Interviewer: The target is a DUF433 domain-containing protein from Herpetosiphon.

Target sequence: MMMNIEDFFEFRADGAIRIRGHRIDLAHILPYYHDGYSPEMIGLEFPSLPLTTIYAAILYYLSNQVRVDAYMETYFASAQAAITAHEAQATSPVSQRLVMRRNQAA

Starting minibinder: SSLEELLKEIIKEIKEFLIEEQGFSRRQAEIFLAGLEEVFEEEGLDKIGDKEKFKKLIEEFLSEVKFLAEHHSKFSSDDIEEFIENIMDLIDQ

Predicted starting complex, target first:
């Protein structure tokens, strides 16, 4: 039986594109791809992902760039809004330090 | 020294939880943990000797980990709460 590339993902009602069976979203992988990481280097970042899954994520993106780019824009805007609201509550050295590191990683 | 050894154990457990259970990249996990280490260095962990202050700082860090995990994943928080409880048990033992 031939696998459909969409079988690698869970397309959720809120529009999220999650890797099936993992707590990893396509939006978590693709920034590394955009930064020039090979699939093998991405595998070092996400040890739970089989290499085939990483290649499937990249192939799906390259085949659906308009849709996925739109999804990622919404995803990161929402994530940034949540972080900004959380940062407004940051009064401890721990929370302030982690805020700085999160912004550097993004 | 025993608080330093406990911190190393806690850092290892958090790193494994983030990467293997919560889907964080290795780089993201390392950045979060470096922040914790910097706070403990600034607070003078070797000078503290005060388990209550150590526990407070760990609780603050775990609160931040919980926030990030909940926004990283929409899965149930039961495993996050259980993990936090296990870490606090290590401290209280």
């Amino acid at each position: 039986m031939m696998m459909n590339i969409e079988d690698f993902f869970e397309f959720r009602a809120d529009g999220a594109i999650r890797i099936r069976g993992h707590r990893i979203d396509l939006a978590h992988i693709l920034p590394y791809y955009h930064d020039g990481y090979s699939p093998e280097m991405i595998g070092l970042e996400f040890p739970s992902l089989p290499l085939t899954t990483i290649y499937a994520a990249i192939l799906y993106y390259l085949s659906n760039q308009v849709r996925v780019d739109a999804y990622m824009e919404t995803y990161f805007a929402s994530a940034q809004a949540a972080i900004t609201a959380h940062e407004a509550q940051a009064t401890s050295p721990v929370s302030q330090r982690l805020v700085m590191r999160r912004n550097q990683a993004a | 020294s025993s608080l330093e050894e406990l911190l190393k154990e806690i850092i290892k457990e958090i790193k494994e939880f983030l990467i293997e259970e919560q889907g964080f990249s290795r780089r993201q996990a390392e950045i979060f943990l470096a922040g914790l280490e910097e706070v403990f260095e600034e607070e003078g962990l070797d000078k503290i000797g005060d388990k209550e202050k150590f526990k407070k700082l760990i609780e603050e860090f775990l609160s931040e980990v919980k926030f990030l995990a909940e926004h990283h994943s929409k899965f149930s928080s039961d495993d996050i709460e259980e993990f936090i409880e296990n870490i606090m048990d290590l401290i209280d033992q």

Designer: All structures and binding outcomes discussed here are computed predictions, not measurements.

Interviewer: What does Q22E+R26K do, in the binder's first and second helices?

Designer: Computed binding goes down sharply, so the starting design remains the current lead. Glu22 trades a hydrogen bond to the target's Arg23 for a salt bridge. Lys26 rests against target Pro47, but lacks the arginine's hydrogen bond to the Leu44 backbone and its packing on Glu45. Those losses may outweigh the new charge pair, though either edit could be responsible.

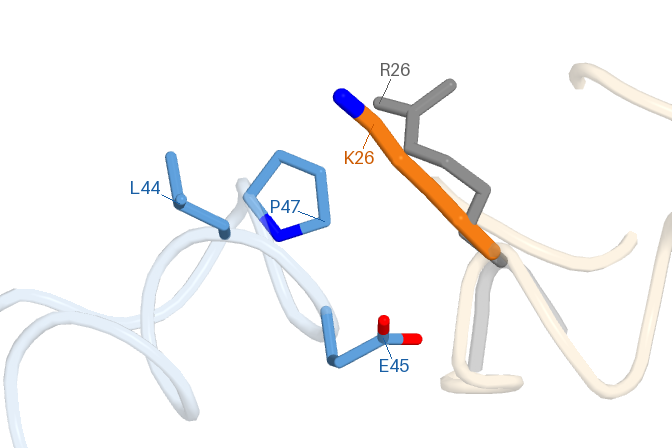
R26K beside target Leu44, Glu45 and Pro47, with the old side chain gray, the new one orange and target residues blue. The close-ups each come from a single predicted structure, whose polar contacts are dashed; the text follows the consensus of the predictions, so the two can differ.

Interviewer: And G23F+F67M, in a loop and the third helix?

Designer: This variant is predicted to bind far more weakly. The binder's Gly23 only grazes the target, while Phe67 lies against target Ile83 and His86. The edited complex has no reliable placement, so its contacts are unknown. Glycine permits backbone angles that phenylalanine resists, which is one possible cause.

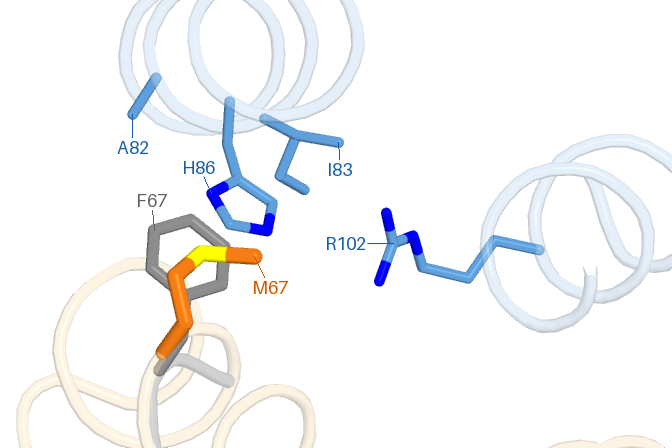
F67M with target Ala82, Ile83 and His86.

Interviewer: What about E64D+F75Y, in the third helix and the following loop?

Designer: The predicted effect is negative. The shorter Asp64 still hydrogen-bonds to target His86 and adds a bond to Ser95, but stops packing against the histidine. The binder's new Tyr75 keeps the old ring's contact with target Arg23 and reaches Arg18. Elsewhere, binder Lys74 loses its salt bridge to Asp14. No single change clearly explains the decline.

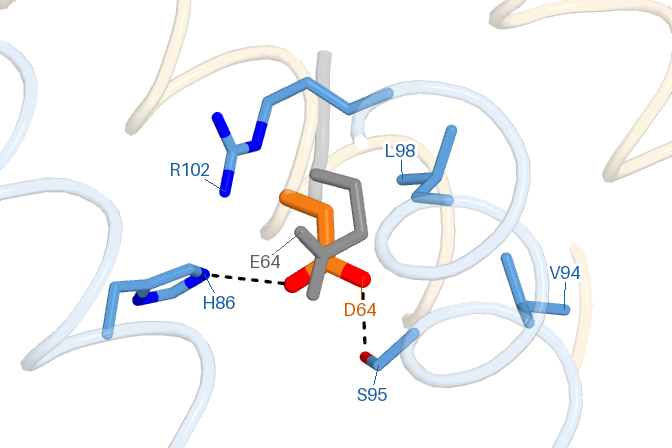
E64D with target His86, Ser95 and Leu98.

Interviewer: How does E60Q+F75S fare?

Designer: Computed binding is about the same, and the current lead stays. Gln60, in the third helix, retains the glutamate's contact with target Val94, hydrogen-bonds to its backbone and also touches Ser92. Ser75 gives up most of the ring's contact with target Arg23. The effects might cancel, or both might be small.

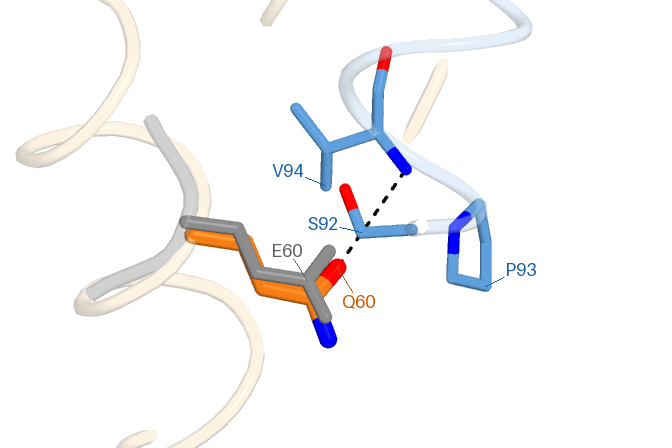
E60Q with target Ser92, Pro93 and Val94.

Interviewer: What happens with G23A+F61K?

Designer: It is predicted to destabilize the complex severely, and no trustworthy binding geometry emerges. Phe61, in the third helix, normally sits against target Val94 and Leu98, a nonpolar patch that would poorly accommodate lysine's charge. But this variant also removes the loop glycine, as G23F did, so either edit could do the damage.

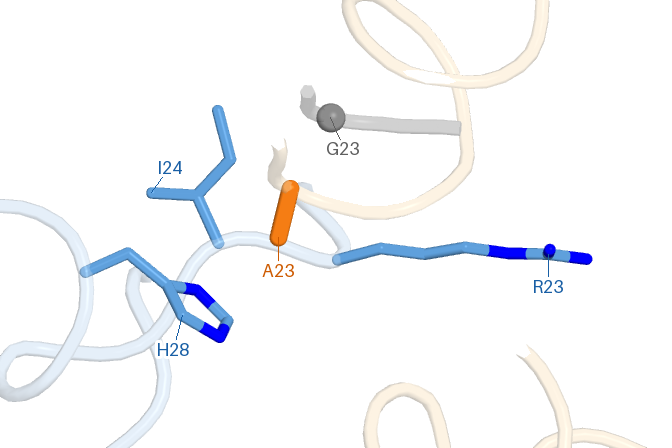
G23A with target Arg23, Ile24 and His28.

Interviewer: And F61M+K74G?

Designer: Predicted binding hardly moves, so neither edit is kept. Met61 only brushes target Val94, and Gly74 cannot form the lysine's salt bridge to Asp14. Binder Leu36 now meets target Leu98, perhaps compensating. Apparently neither the ring at 61 nor that salt bridge is indispensable.

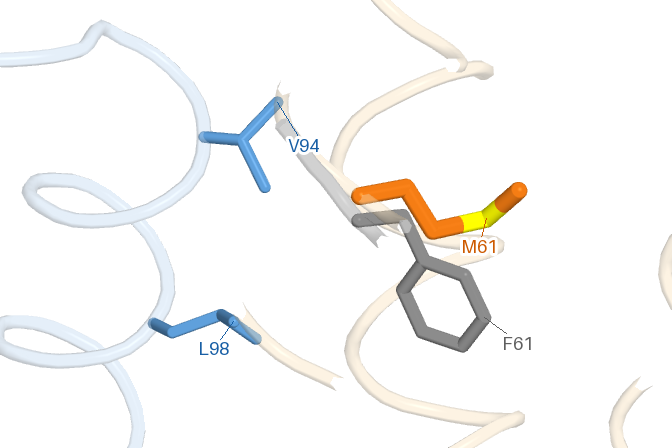
F61M with target Val94 and Leu98.

Interviewer: What comes of E64T+S76P?

Designer: The predicted effect is neutral, leaving the current lead in place. Thr64 hydrogen-bonds to target Ser95 instead of His86 and still packs against Ser95 and Leu98. In the loop, Ser76 has no lasting target contact, and proline just skims Arg23. Since this variant gives up His86 at position 64, lost histidine packing alone seems unlikely to explain E64D+F75Y.

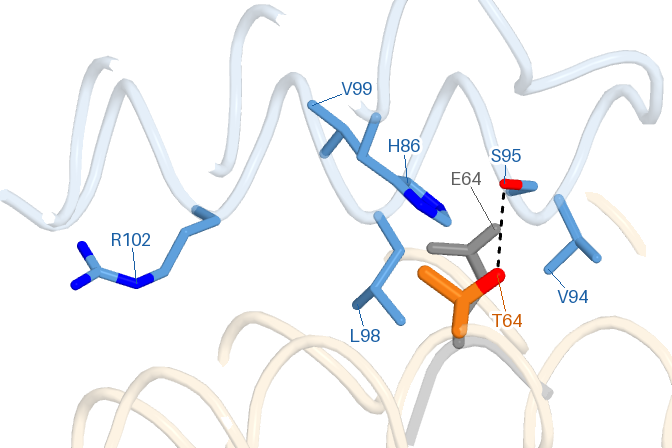
E64T with target His86, Ser95 and Leu98.

Interviewer: What about E60Q+F75D?

Designer: Computed binding goes up, and this becomes the current lead. Gln60 again adds target Ser92 to its Val94 contact. Where phenylalanine simply leaned on target Arg23, Asp75 forms salt bridges with Arg12, Arg18 and Arg23. E60Q+F75S differs only at position 75 and brings no predicted gain, which points to the aspartate. Its negative charge plausibly suits this arginine cluster better than a ring or hydroxyl does.

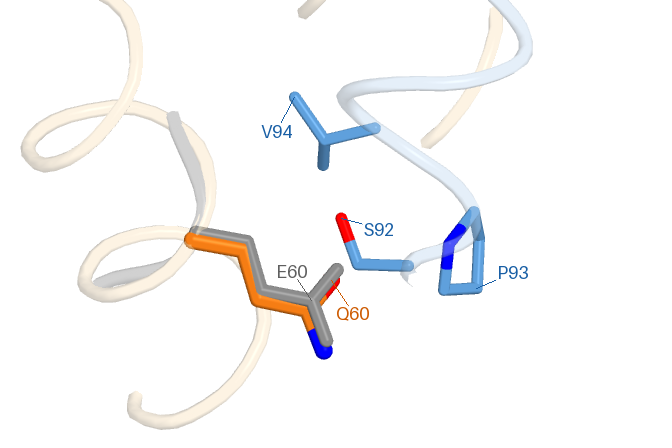
E60Q with target Ser92, Pro93 and Val94.

Interviewer: On that background, what does R26Y+F61L do?

Designer: It is predicted to diminish binding. Tyr26 preserves the backbone bonds to target Glu45 and touches Pro47 but, like lysine, loses the hydrogen bond to Leu44. Leu61 leaves target Leu98 and scarcely reaches Val94. Methionine's similar retreat was tolerated, so I suspect position 26, without being able to separate the edits.

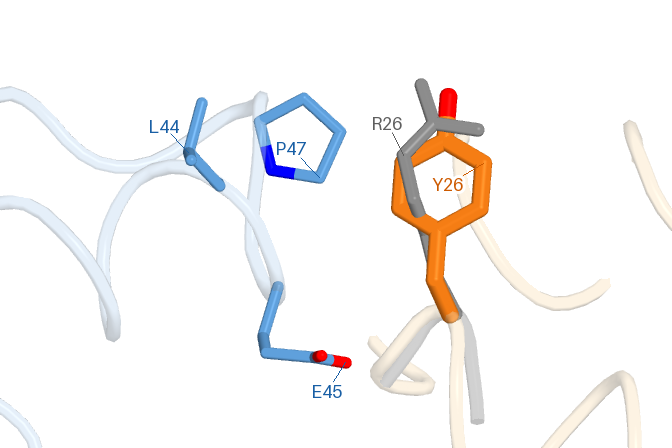
R26Y with target Leu44, Glu45 and Pro47.

Interviewer: And F24W+R27M, in the first loop and second helix?

Designer: Computed binding stays roughly level, and the current lead is unchanged. Trp24, like phenylalanine, makes only glancing contact with target Glu45 and Phe46. Met27 adds packing against target Tyr32 and keeps the hydrogen bond to Glu45. That bond comes from the binder's backbone, which may explain why the side chain can vary.

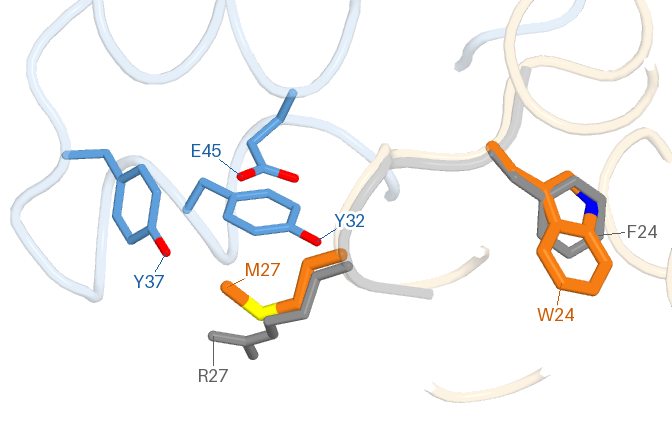
R27M and F24W with target Tyr32, Tyr37 and Glu45.

Interviewer: What of I31D+V39I, both in the second helix?

Designer: The variant is predicted to bind more tightly, and both edits join the current lead. Asp31 keeps the isoleucine's backbone hydrogen bond to target Arg101 and adds a salt bridge. Ile39, one carbon larger than valine, still packs against target Val94 and Arg97 and now reaches Leu98. Charge pairing and fuller nonpolar packing could both help, and neither is tested alone.

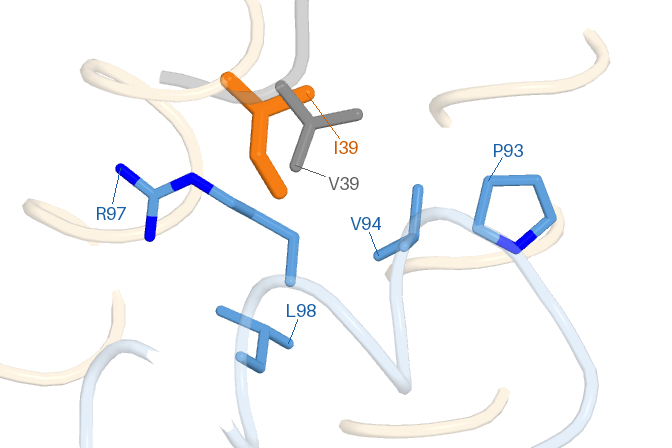
V39I with target Val94, Arg97 and Leu98.

Interviewer: How does S25D+E38D do?

Designer: The predicted effect is strongly negative. Asp25, just before the second helix, retains the serine's hydrogen bond to target Tyr32, but puts a negative charge beside Glu45. Within that helix, the shorter Asp38 keeps its salt bridge to target Arg101 while losing its packing there and the bridge to Arg97. Repulsion and insufficient reach are both plausible causes.

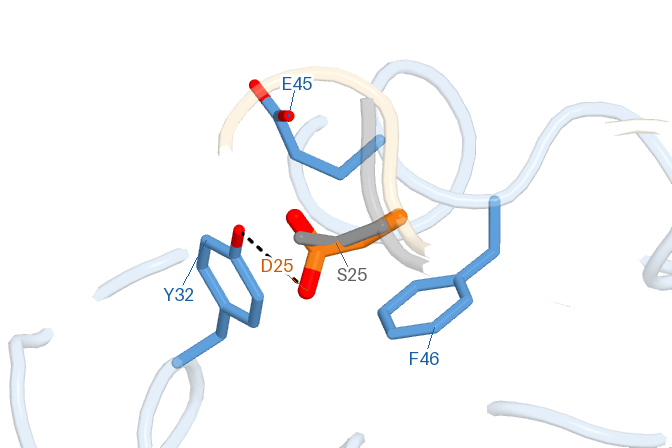
S25D with target Tyr32, Glu45 and Phe46.

Interviewer: And E21Q+R27Y?

Designer: There is little change in computed binding, so these edits are left behind. Position 21, in the first helix, hardly meets target Arg23 with either residue. Tyr27 loses the arginine's hydrogen bond to target Tyr37 and salt bridge to Glu45, yet keeps the backbone bond. As with methionine, the arginine's side chain looks dispensable.

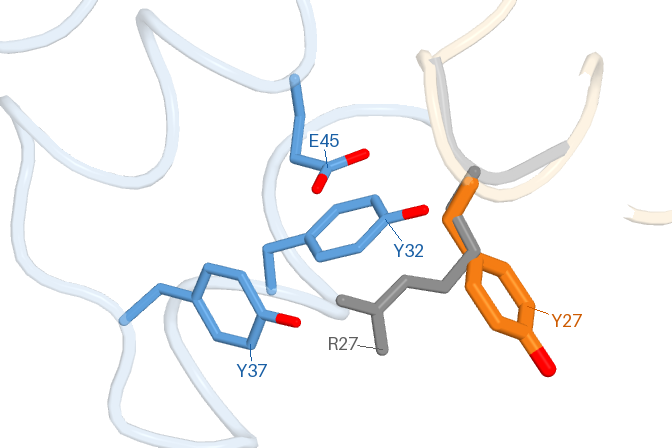
R27Y with target Tyr32, Tyr37 and Glu45.

Interviewer: What follows from G35E+H72Y, in the second and third helices?

Designer: Computed binding goes down steeply. Glu35 presses against target Leu98 and Arg101, which glycine hardly contacts, and binder Asp31 loses its bonds to Arg101. The added side chain may crowd that spot. Tyr72 still packs on target His28, but backbone bonds to His28 and the target's Tyr75 replace the histidine's side-chain hydrogen bond. Either edit could contribute.

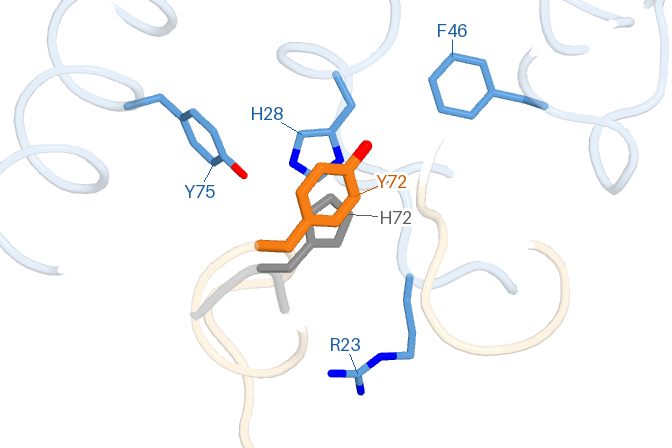
H72Y with target His28, Phe46 and Tyr75.

Interviewer: What about I19L+F61L?

Designer: This pair is predicted to destabilize the complex greatly. Leu19, in the first helix, rests on target Pro47 just as isoleucine does. Leu61 again loses Leu98 and most contact with Val94. Both leucine variants at 61 fare poorly, but given the methionine result, these contacts don't explain so large a drop.

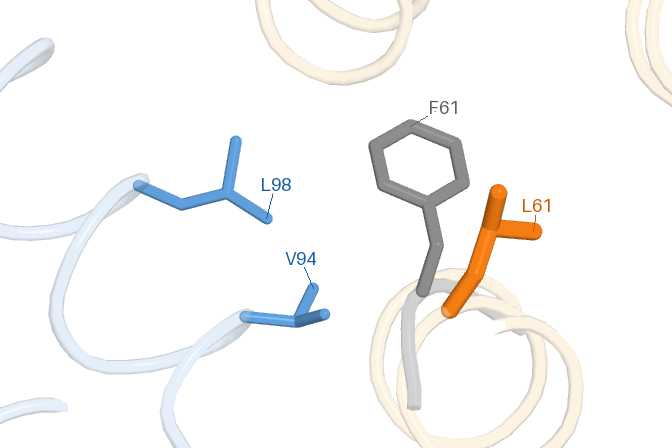
F61L with target Val94 and Leu98.

Interviewer: And S25N+E38R?

Designer: It is predicted to bind much more weakly, with an arrangement too uncertain to read contacts from. Arg38 would put a positive charge where glutamate pairs with target Arg97 and Arg101, so repulsion is a reasonable guess. Asparagine may also fit poorly where Ser25 nestles against target Tyr32, Glu45 and Phe46.

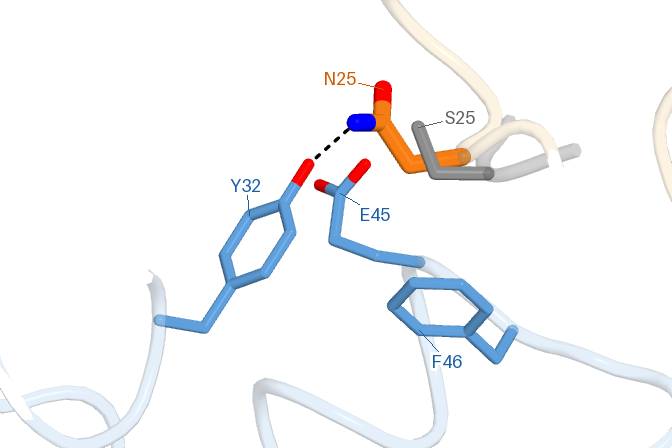
S25N with target Tyr32, Glu45 and Phe46.

Interviewer: What does A34S+E42D do, in the second helix?

Designer: Predicted binding is essentially unchanged, and the current lead stands. Ser34 hydrogen-bonds to target Arg101, which alanine only grazes. Asp42 preserves the glutamate's salt bridge to target Arg97, suggesting that a shorter acid suffices here.

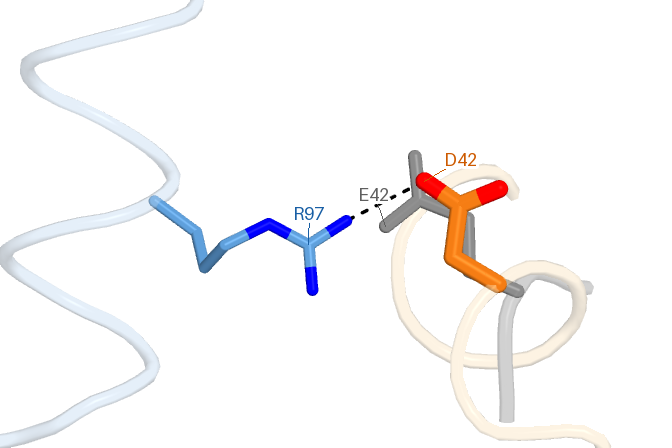
E42D with target Arg97.

Interviewer: Which design is best overall?

Designer: The one carrying I31D+V39I+E60Q+F75D. It is predicted to bind far more tightly than the start, with a confidently modelled interface.

Final sequence: SSLEELLKEIIKEIKEFLIEEQGFSRRQAEDFLAGLEEIFEEEGLDKIGDKEKFKKLIEQFLSEVKFLAEHHSKDSSDDIEEFIENIMDLIDQ

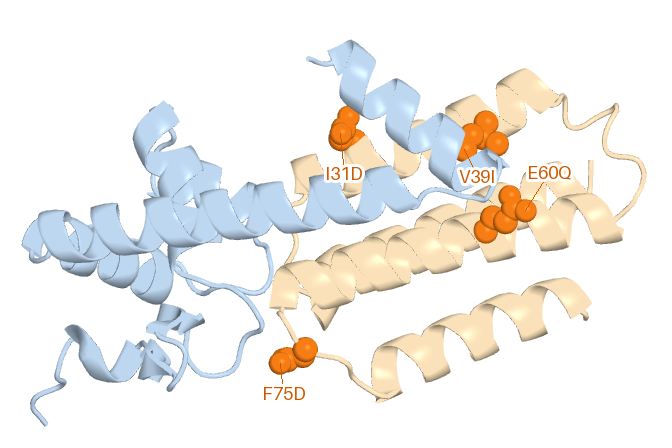
The final complex, with the target pale blue, the binder pale orange and side chains that differ from the start as orange spheres.

Interviewer: So what does this target want from a binder?

Designer: The predictions favor acids facing its arginines. Binder Asp31, Glu38 and Glu42 pair with the patch formed by target Arg97 and Arg101. Asp75, the best-supported single choice, retains its bridge to target Arg12 in the final model, while Asp79 pairs with Arg23.

They also favor nonpolar side chains against target Val94 and Leu98, supplied by binder Phe32, Ile39 and Phe61. Around target Glu45, they favor a small, uncharged Ser25 and an Arg26 that bonds to the Leu44 backbone. Binder Ile19, Phe67 and His72 meet target Pro47, His86 and His28, respectively. Positions 24 and 27 appear more forgiving.

Most evidence comes from paired edits, so the warnings are tentative. The predictions argue against replacing the binder's Gly23 or Gly35, putting lysine or leucine at 61, shortening or reversing the acid at 38, and placing a negative charge beside the target's Glu45.